# Editing a nanobody against Tpen_0471

The target was the DNA-binding protein Tpen_0471 from Thermofilum pendens.

Target sequence: MSYDEGGEELEEIKRRKLLEYQRALEAEKAKEEQKAREEAMRQEILRRILTPEARARLSNLKLVKPELVEALEIQLIQLAESRSVRVPIDDETLKQILARLYEAQRAREVKFRVSF

Starting nanobody (VHH), numbered sequentially along the chain: QVQLQESGGGLVQPGGSLRLSCAASGFTFSNSWMYWVRQAPEKGLEWVSTISGSGMLTYYKDSVKGRFTVSRDNAKNTLYLQMNSLKPEDAAQYYCAKIENPFIPLPYEGGDFDYRGQGTQVTVSS

Here is the predicted structure of the unmutated complex.
Amino acid sequence: MSYDEGGEELEEIKRRKLLEYQRALEAEKAKEEQKAREEAMRQEILRRILTPEARARLSNLKLVKPELVEALEIQLIQLAESRSVRVPIDDETLKQILARLYEAQRAREVKFRVSF
Amino acid sequence: QVQLQESGGGLVQPGGSLRLSCAASGFTFSNSWMYWVRQAPEKGLEWVSTISGSGMLTYYKDSVKGRFTVSRDNAKNTLYLQMNSLKPEDAAQYYCAKIENPFIPLPYEGGDFDYRGQGTQVTVSS
């Protein structure tokens, strides 16, 4: 006669939890795939705008300072699209651009600190 | 000379959608990276999204990724922001923006932009 409603409630909670877990896994996988697609597209563009030697220099620097180099890669693409530099960018030109971007970044950080 | 005009803001309920537009003139739009930024009353200017000149590269603030989509129509000199699943924290004045000096790092902590429009208000109410 007695119906185990507590057991059915627990089983429903377990089913809902499983579905939530599966959705979280799918969302994480989708996020990782999107990040990989964005990286691949950025590298394809860089391959076209940099000589092989220049690209290799960035790849080596990225092993040491990945977040900084990713920001620099984005800015190199912006420079190329705005026609501010000649493409393809060779290794010597890349070194000059990196020095200018590094100085601009340091100046921005100092200005920010002084403004407080 | 550089002119940016935002439109498409309005009042929506949580979970709603809006599509913002930005009409651009006075520069070579297709060569310029464009930005969406926003400002809420008690917050500084907040970066939302970036799109490359060709439209091939898009970047989003983590809190809007998956909900907002930036796009552009270079034939119409128009920038767009499709905003889905809007939340109360998305309420702000939204601006399209550009930077004149390409050596300035990508702004992501309330940086200044050289040009922006007057903005369009997005309000999310319960």
């Amino acid at each position: 006669m007695s119906y185990d409603e507590g057991g059915e409630e627990l089983e429903e909670i377990k089913r809902r939890k499983l579905l939530e877990y599966q959705r979280a896994l799918e969302a994480e996988k989708a996020k990782e795939e999107q990040k990989a697609r964005e990286e691949a597209m950025r590298q394809e563009i860089l391959r076209r705008i940099l000589t092989p030697e220049a690209r290799a220099r960035l790849s080596n620097l990225k092993l040491v300072k990945p977040e900084l180099v990713e920001a620099l890669e984005i800015q190199l693409i912006q420079l190329a699209e705005s026609r501010s530099v000649r493409v393809p960018i060779d290794d010597e030109t890349l070194k000059q651009i990196l020095a200018r971007l590094y100085e601009a970044q340091r100046a921005r950080e100092v200005k920010f600190r002084v403004s407080f | 000379q550089v002119q940016l005009q935002e439109s498409g803001g309005g009042l929506v309920q949580p979970g709603g959608s809006l599509r913002l537009s930005c009409a651009a003139s006075g520069f070579t739009f297709s060569n310029s990276w464009m930005y969406w930024v926003r400002q809420a009353p008690e917050k500084g200017l907040e970066w939302v999204s970036t799109i490359s000149g060709s439209g091939m590269l898009t970047y989003y603030k983590d809190s809007v990724k998956g909900r907002f989509t930036v796009s552009r129509d270079n034939a119409k000199n128009t920038l767009y922001l499709q905003m889905n699943s809007l939340k109360p924290e998305d309420a702000a004045q939204y601006y399209c923006a550009k930077i004149e000096n390409p050596f300035i790092p990508l702004p992501y902590e309330g940086g200044d932009f050289d040009y922006r429009g007057q903005g369009t208000q997005v309000t999310v109410s319960s």

Every structure and every effect on binding described here was predicted by computer rather than measured.

## CDR1, CDR3 and the helix around target Q78

The first mutant carried I104L in CDR3, where the isoleucine made a backbone hydrogen bond to target Q75. Predicted affinity was lower than for the starting design, and the nanobody could no longer be placed reliably on the target. Leucine has the same backbone groups but branches farther out, so branching at the beta carbon may have helped shape this loop.

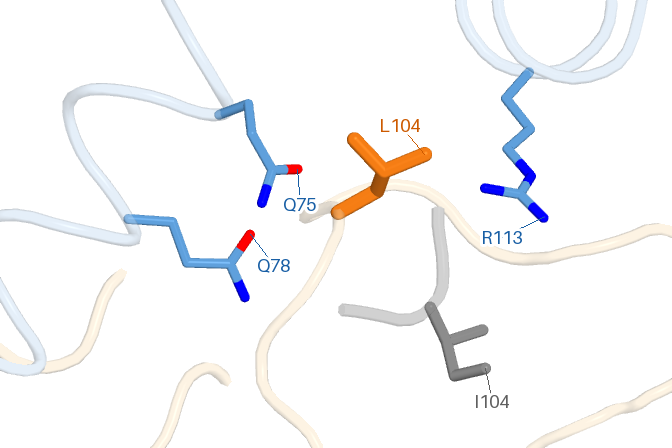
I104L with target Q75, Q78 and R113, the old binder overlaid on the new pose (old side chain gray, new one orange, target residues blue). In every panel, a dashed line is a polar contact in that particular model; a bond that most other predictions lack is treated as absent in the text.

Next came W33F in CDR1. The tryptophan lay against target I74, I77 and Q78 and donated a hydrogen bond to E81. The result was a slight predicted gain, making this mutant the current lead. Phenylalanine touched all four residues, although the bond to E81 disappeared, as did one from the side chain of binder S54. The fit of the ring apparently mattered more than those polar contacts.

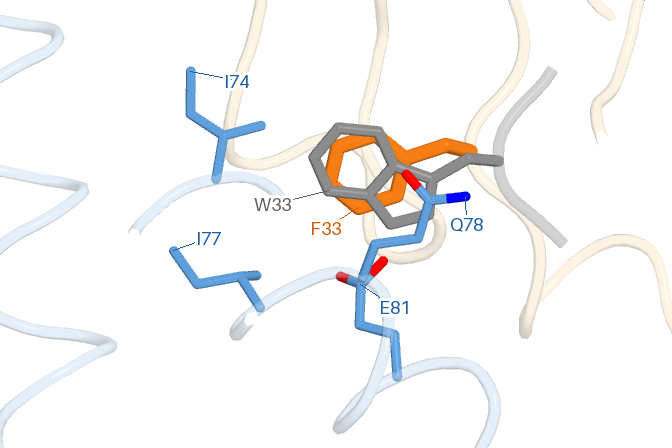
W33F beside target I74, I77, Q78 and E81.

F103P replaced a CDR3 ring that nestled among target L79, R100 and L101. This mutant underperformed the current lead by a wide margin in silico, and no dependable binding mode emerged. Proline reaches much less far than phenylalanine and restricts the backbone, and either could have contributed.

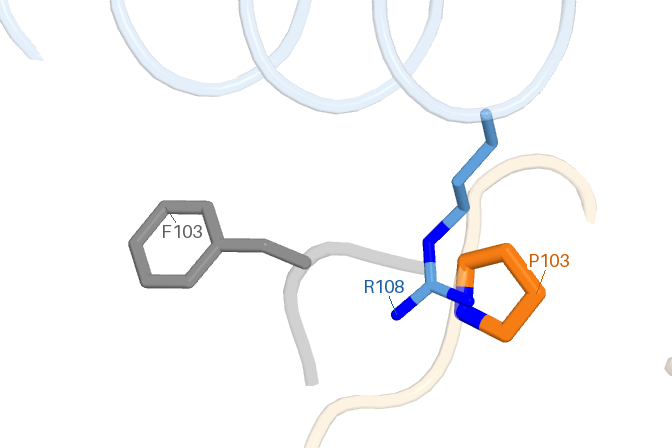
F103P and target R108, with the old binder superimposed on the new pose.

## The contact patches of the three loops

In CDR2, L57E put a charge in place of a leucine that contacted target M41, R42, I45 and I77. The predicted loss was large, and the arrangement of the complex became uncertain. R42 might look like a partner for glutamate, but the rest of this patch is hydrophobic, and burying a carboxylate there probably cost more than a salt bridge could repay.

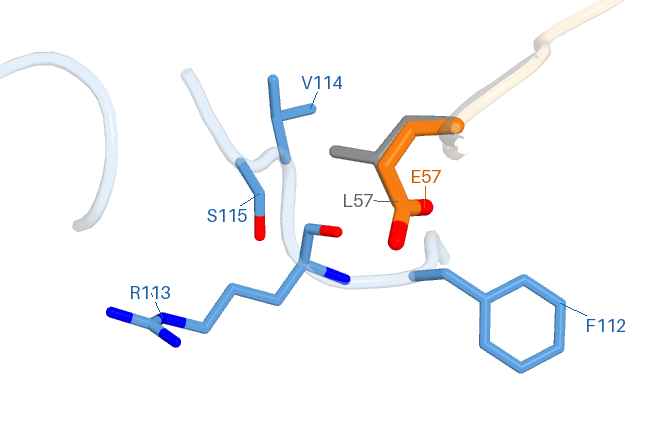
L57E with target F112, R113, V114 and S115, the old binder overlaid on the new pose.

F103V returned to the CDR3 phenylalanine resting on target L79, R100 and L101. Predicted affinity fell, and the model did not settle on a convincing complex. Valine is hydrophobic and lacks proline's backbone restriction, which suggests that the site also needed the reach or flat surface of the ring.

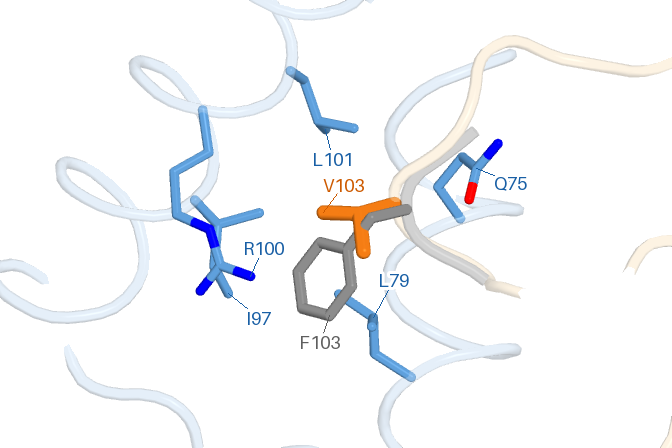
F103V with target Q75, L79, I97, R100 and L101.

Two CDR2 edits, S54H and Y59N, arrived together. The serine's backbone bonded to target E81, while the tyrosine leaned on target I74. The pair underperformed in silico and left the nanobody's position in doubt. Histidine may have crowded the turn, or asparagine may have covered I74 poorly, but the two effects could not be separated.

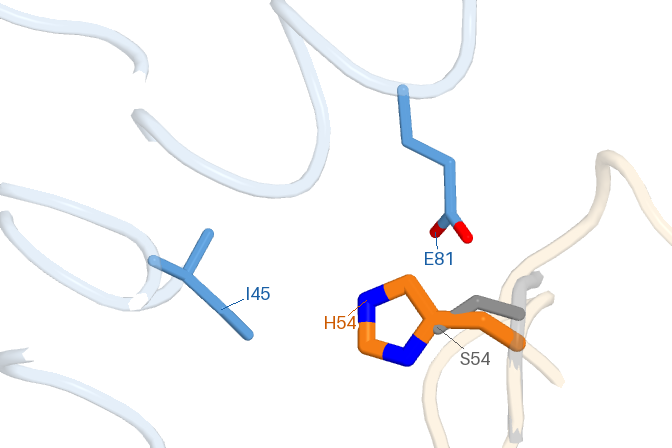
S54H near target I45 and E81.

F33M exchanged the recently introduced CDR1 phenylalanine, which covered target I74, I77, Q78 and E81. Predicted affinity was far lower, with no trustworthy geometry to inspect. Since tryptophan and phenylalanine both supported the modelled interface, this position likely needed a rigid aromatic face that flexible methionine could not offer.

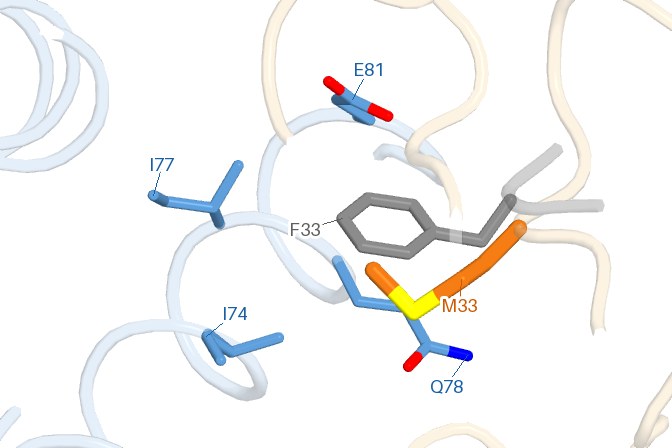
F33M with target I74, I77, Q78 and E81.

## CDR3 around target Q75 and L79

I104T placed a smaller, polar residue at the position whose backbone bonded to target Q75. It outperformed the current lead in silico and was carried forward alongside W33F. The same backbone bond remained, so the contacts did not explain the gain. Threonine shares isoleucine's beta branch and leucine does not, so a preference for that shape, with less hydrophobic bulk, would fit all three residues.

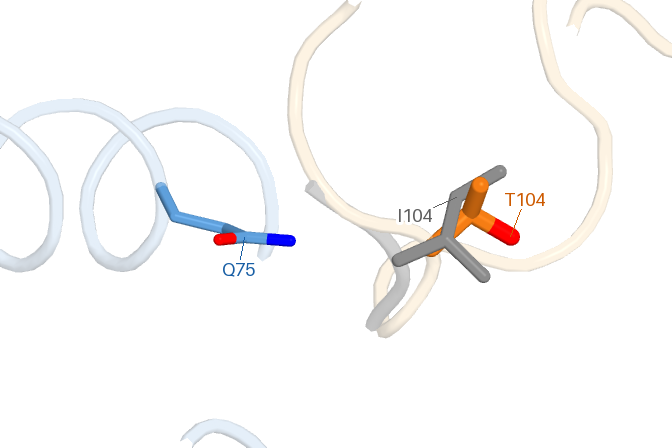
I104T next to target Q75.

Further along CDR3, L106F enlarged a side chain that touched target I74 and Q75. Predicted affinity was essentially unchanged, and the edit was not kept. The ring retained only I74. Elsewhere, binder K65 gained a salt bridge to target E38, while binder F103 traded target L101 for I97 and added a backbone bond to Q75. These changes may simply have cancelled out.

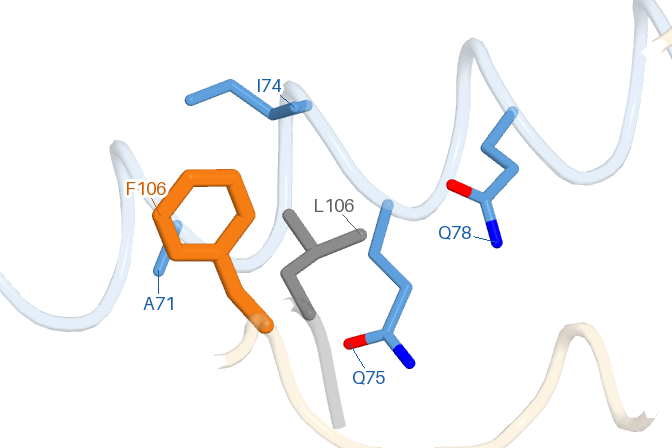
L106F with target A71, I74, Q75 and Q78.

P102Q altered a proline that sat against target L79 and bonded to Q75 through its backbone. This was probably a predicted loss. The glutamine hydrogen-bonded to target Q78 and touched Q78, L79 and S82, and binder N31, L57 and Y59 picked up contacts too. If the loss was real, those additions perhaps failed to make up for the Q75 bond and the stiffness that proline gave the loop.

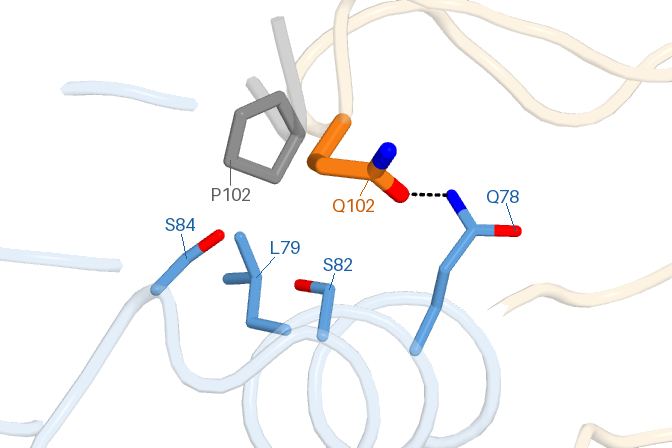
P102Q with target Q78, L79, S82 and S84.

With F103D, an acid took the place of the ring lying against target L79, R100 and L101. Predicted affinity dropped sharply. Aspartate formed a salt bridge with R100, but the nanobody shifted. Despite some new CDR2 contacts, binder Y35, P102 and T104 lost interactions with target Q78, L79 and Q75, respectively. Together with the proline and valine results, this pointed to F103 as a hydrophobic anchor that a charge pair could not replace.

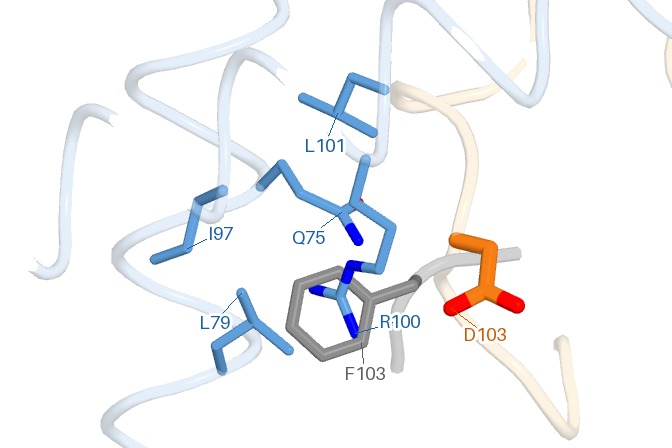
F103D with target Q75, L79, I97, R100 and L101.

## CDR3 near target A104, Q105 and R108

The next mutant combined P105G and Y108P. Binder P105 had rested on target A104, and binder Y108 had only grazed target I74. Predicted affinity rose, and both edits joined the current lead. The glycine merely brushed target L101 and R108, and the new proline made no lasting contact. Their neighbours did more: binder L106 now met target Q105, and binder P107 met I74 and Q75, although T104 lost its backbone bond to Q75. The pair plausibly reshaped the loop, but this mutant alone could not show which edit mattered.

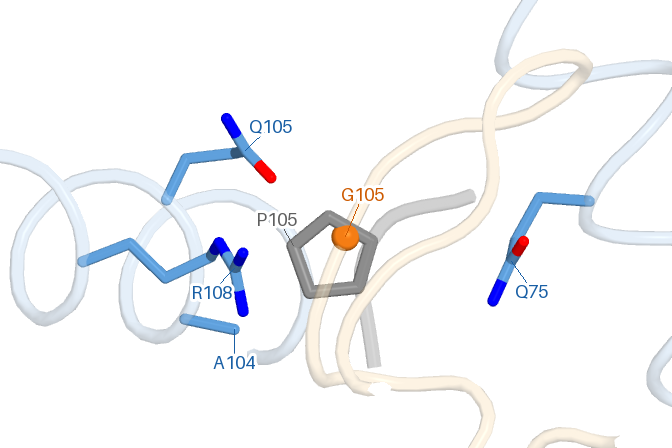
P105G with target Q75, A104, Q105 and R108.

G111A added a methyl group to a CDR3 glycine that just skimmed target R108. A large predicted loss followed. Alanine found no stable partner, and binder M56, L106 and P107 lost their contacts with target M41, Q105 and I74, respectively. Binder Y60 and K65 instead reached target Q34, with K65 also touching K31. Such scattered changes suggest that glycine allowed a backbone conformation on which the wider interface depended.

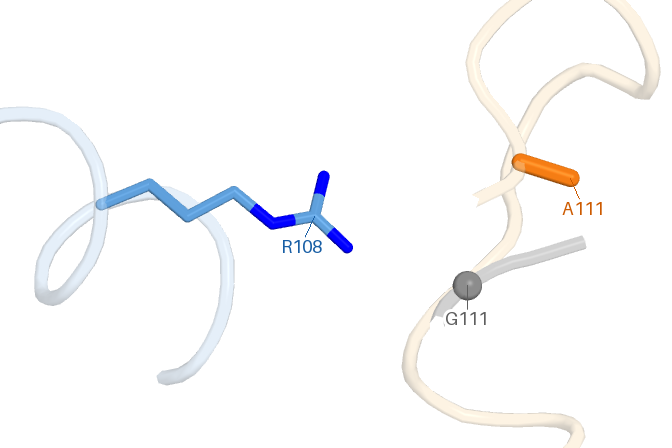
G111A and target R108.

## CDR2 and CDR3 along target A71 to E81

Y59D in CDR2 was paired with P102W in CDR3. The tyrosine had contacted target I74, and the proline's backbone had bonded to target Q75. In silico, the double mutant underperformed badly and yielded no credible docking arrangement. A charge beside I74 and a bulky ring in place of proline were both plausible causes, and neither was tested alone.

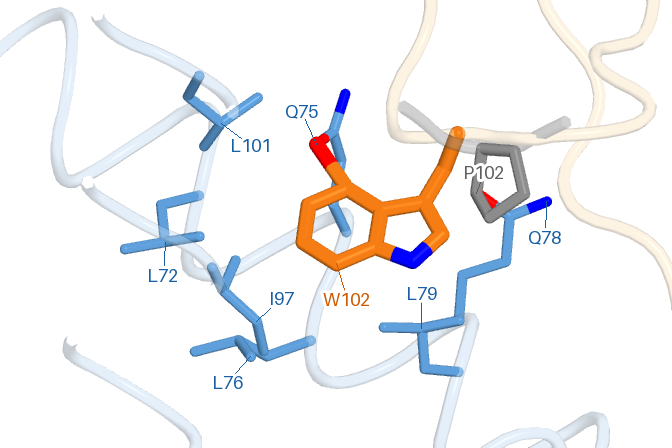
P102W with target residues including L72, Q75, Q78, L79 and L101.

P107W swapped the CDR3 proline that lay across target A71, I74 and Q75. Predicted affinity was probably lower, so the proline stayed. Tryptophan kept A71 and I74 and made a backbone bond to Q75. Binder F103 and L106 gained contacts, but binder S54 lost its backbone bond to target E81. The larger ring may have improved local packing at the expense of CDR2's seating.

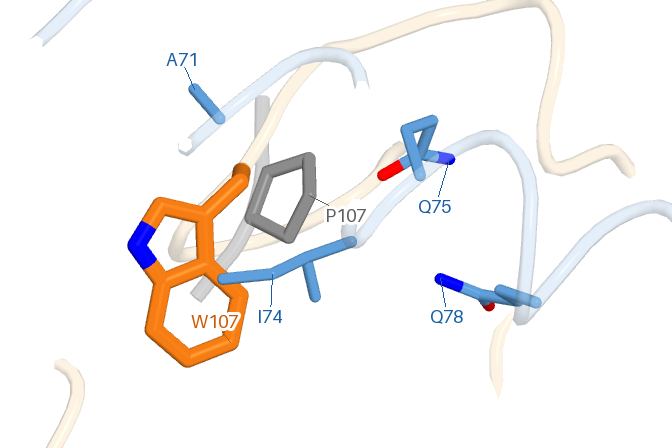
P107W with target A71, I74, Q75 and Q78.

G105P restored the original proline where glycine made only glancing contact with target L101 and R108. Predicted affinity stayed about level, and the current lead kept its glycine. Proline touched target A104, Q105 and R108 and made a backbone bond to R108. Hydrogen bonds to target R42 and Q75 appeared elsewhere, while binder L106 and P107 gave up the contacts they had gained earlier. Because undoing P105G made little difference, Y108P was the likelier source of that pair's benefit.

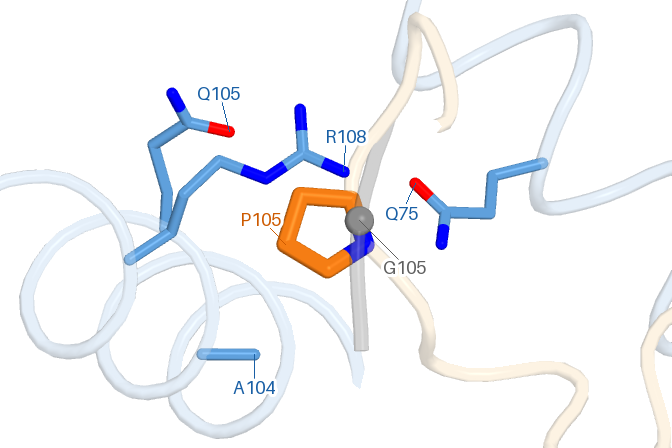
G105P with target Q75, A104, Q105 and R108.

G53H introduced a side chain at a CDR2 glycine whose backbone bonded to target E81. The predicted loss was severe, and no well-defined complex remained. This turn may have approached the helix too closely to admit histidine, or required backbone angles that favor glycine.

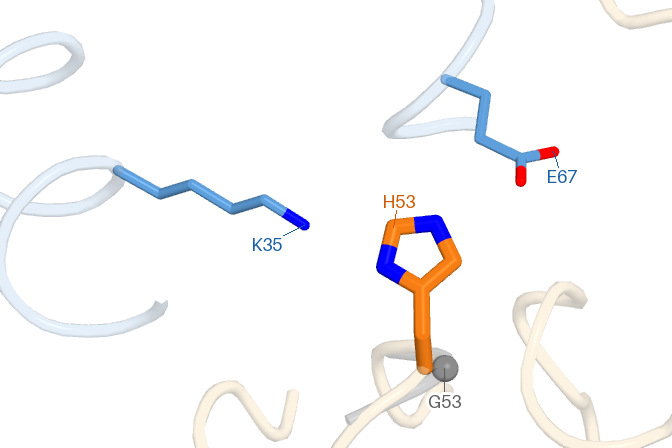
G53H with target K35 and E67, the old binder superimposed on the new pose.

## The interface as a whole

The best design carried W33F, I104T, P105G and Y108P. It far outperformed the starting nanobody in silico, although its interface was predicted with only moderate confidence.

Final sequence: QVQLQESGGGLVQPGGSLRLSCAASGFTFSNSFMYWVRQAPEKGLEWVSTISGSGMLTYYKDSVKGRFTVSRDNAKNTLYLQMNSLKPEDAAQYYCAKIENPFTGLPPEGGDFDYRGQGTQVTVSS

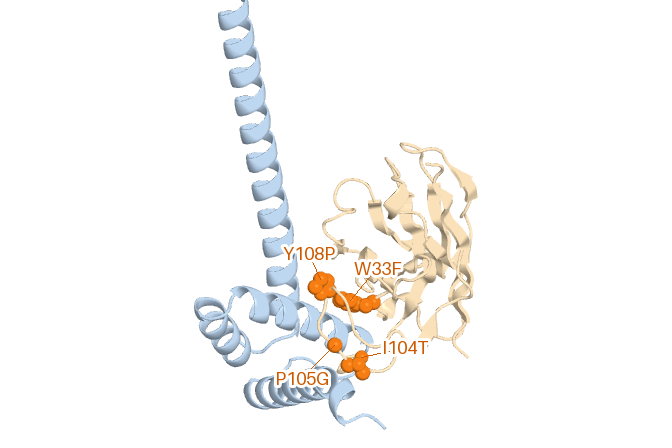
The final complex, with the target pale blue, the binder pale orange and side chains that differ from the start as orange spheres.

The predictions favored a binder built on three hydrophobic contacts. Position 33 needed an aromatic ring over target I74, I77, Q78 and E81, with phenylalanine slightly ahead of tryptophan. Position 103 did best with phenylalanine against target L79, R100 and L101, and leucine at 57 suited the patch of target M41, R42, I45 and I77. Binder M56, Y59, L106 and P107 extended the packing. Hydrogen bonds completed the modelled interface, running from binder Y35 to target Q78 and from the binder backbone at N31, G53, S54 and P102 to target S82, E81 and Q75.

Loop shape appeared to matter as well. The predictions favored glycine at binder positions 53 and 111, threonine at 104, and probably proline at 102, 107 and 108. Position 105 accepted glycine or proline, and 106 accepted leucine or phenylalanine. They argued against acidic residues at 57 or 103, even with a target arginine nearby, against giving up the ring at 33 or 103, and against adding a side chain at 53 or 111.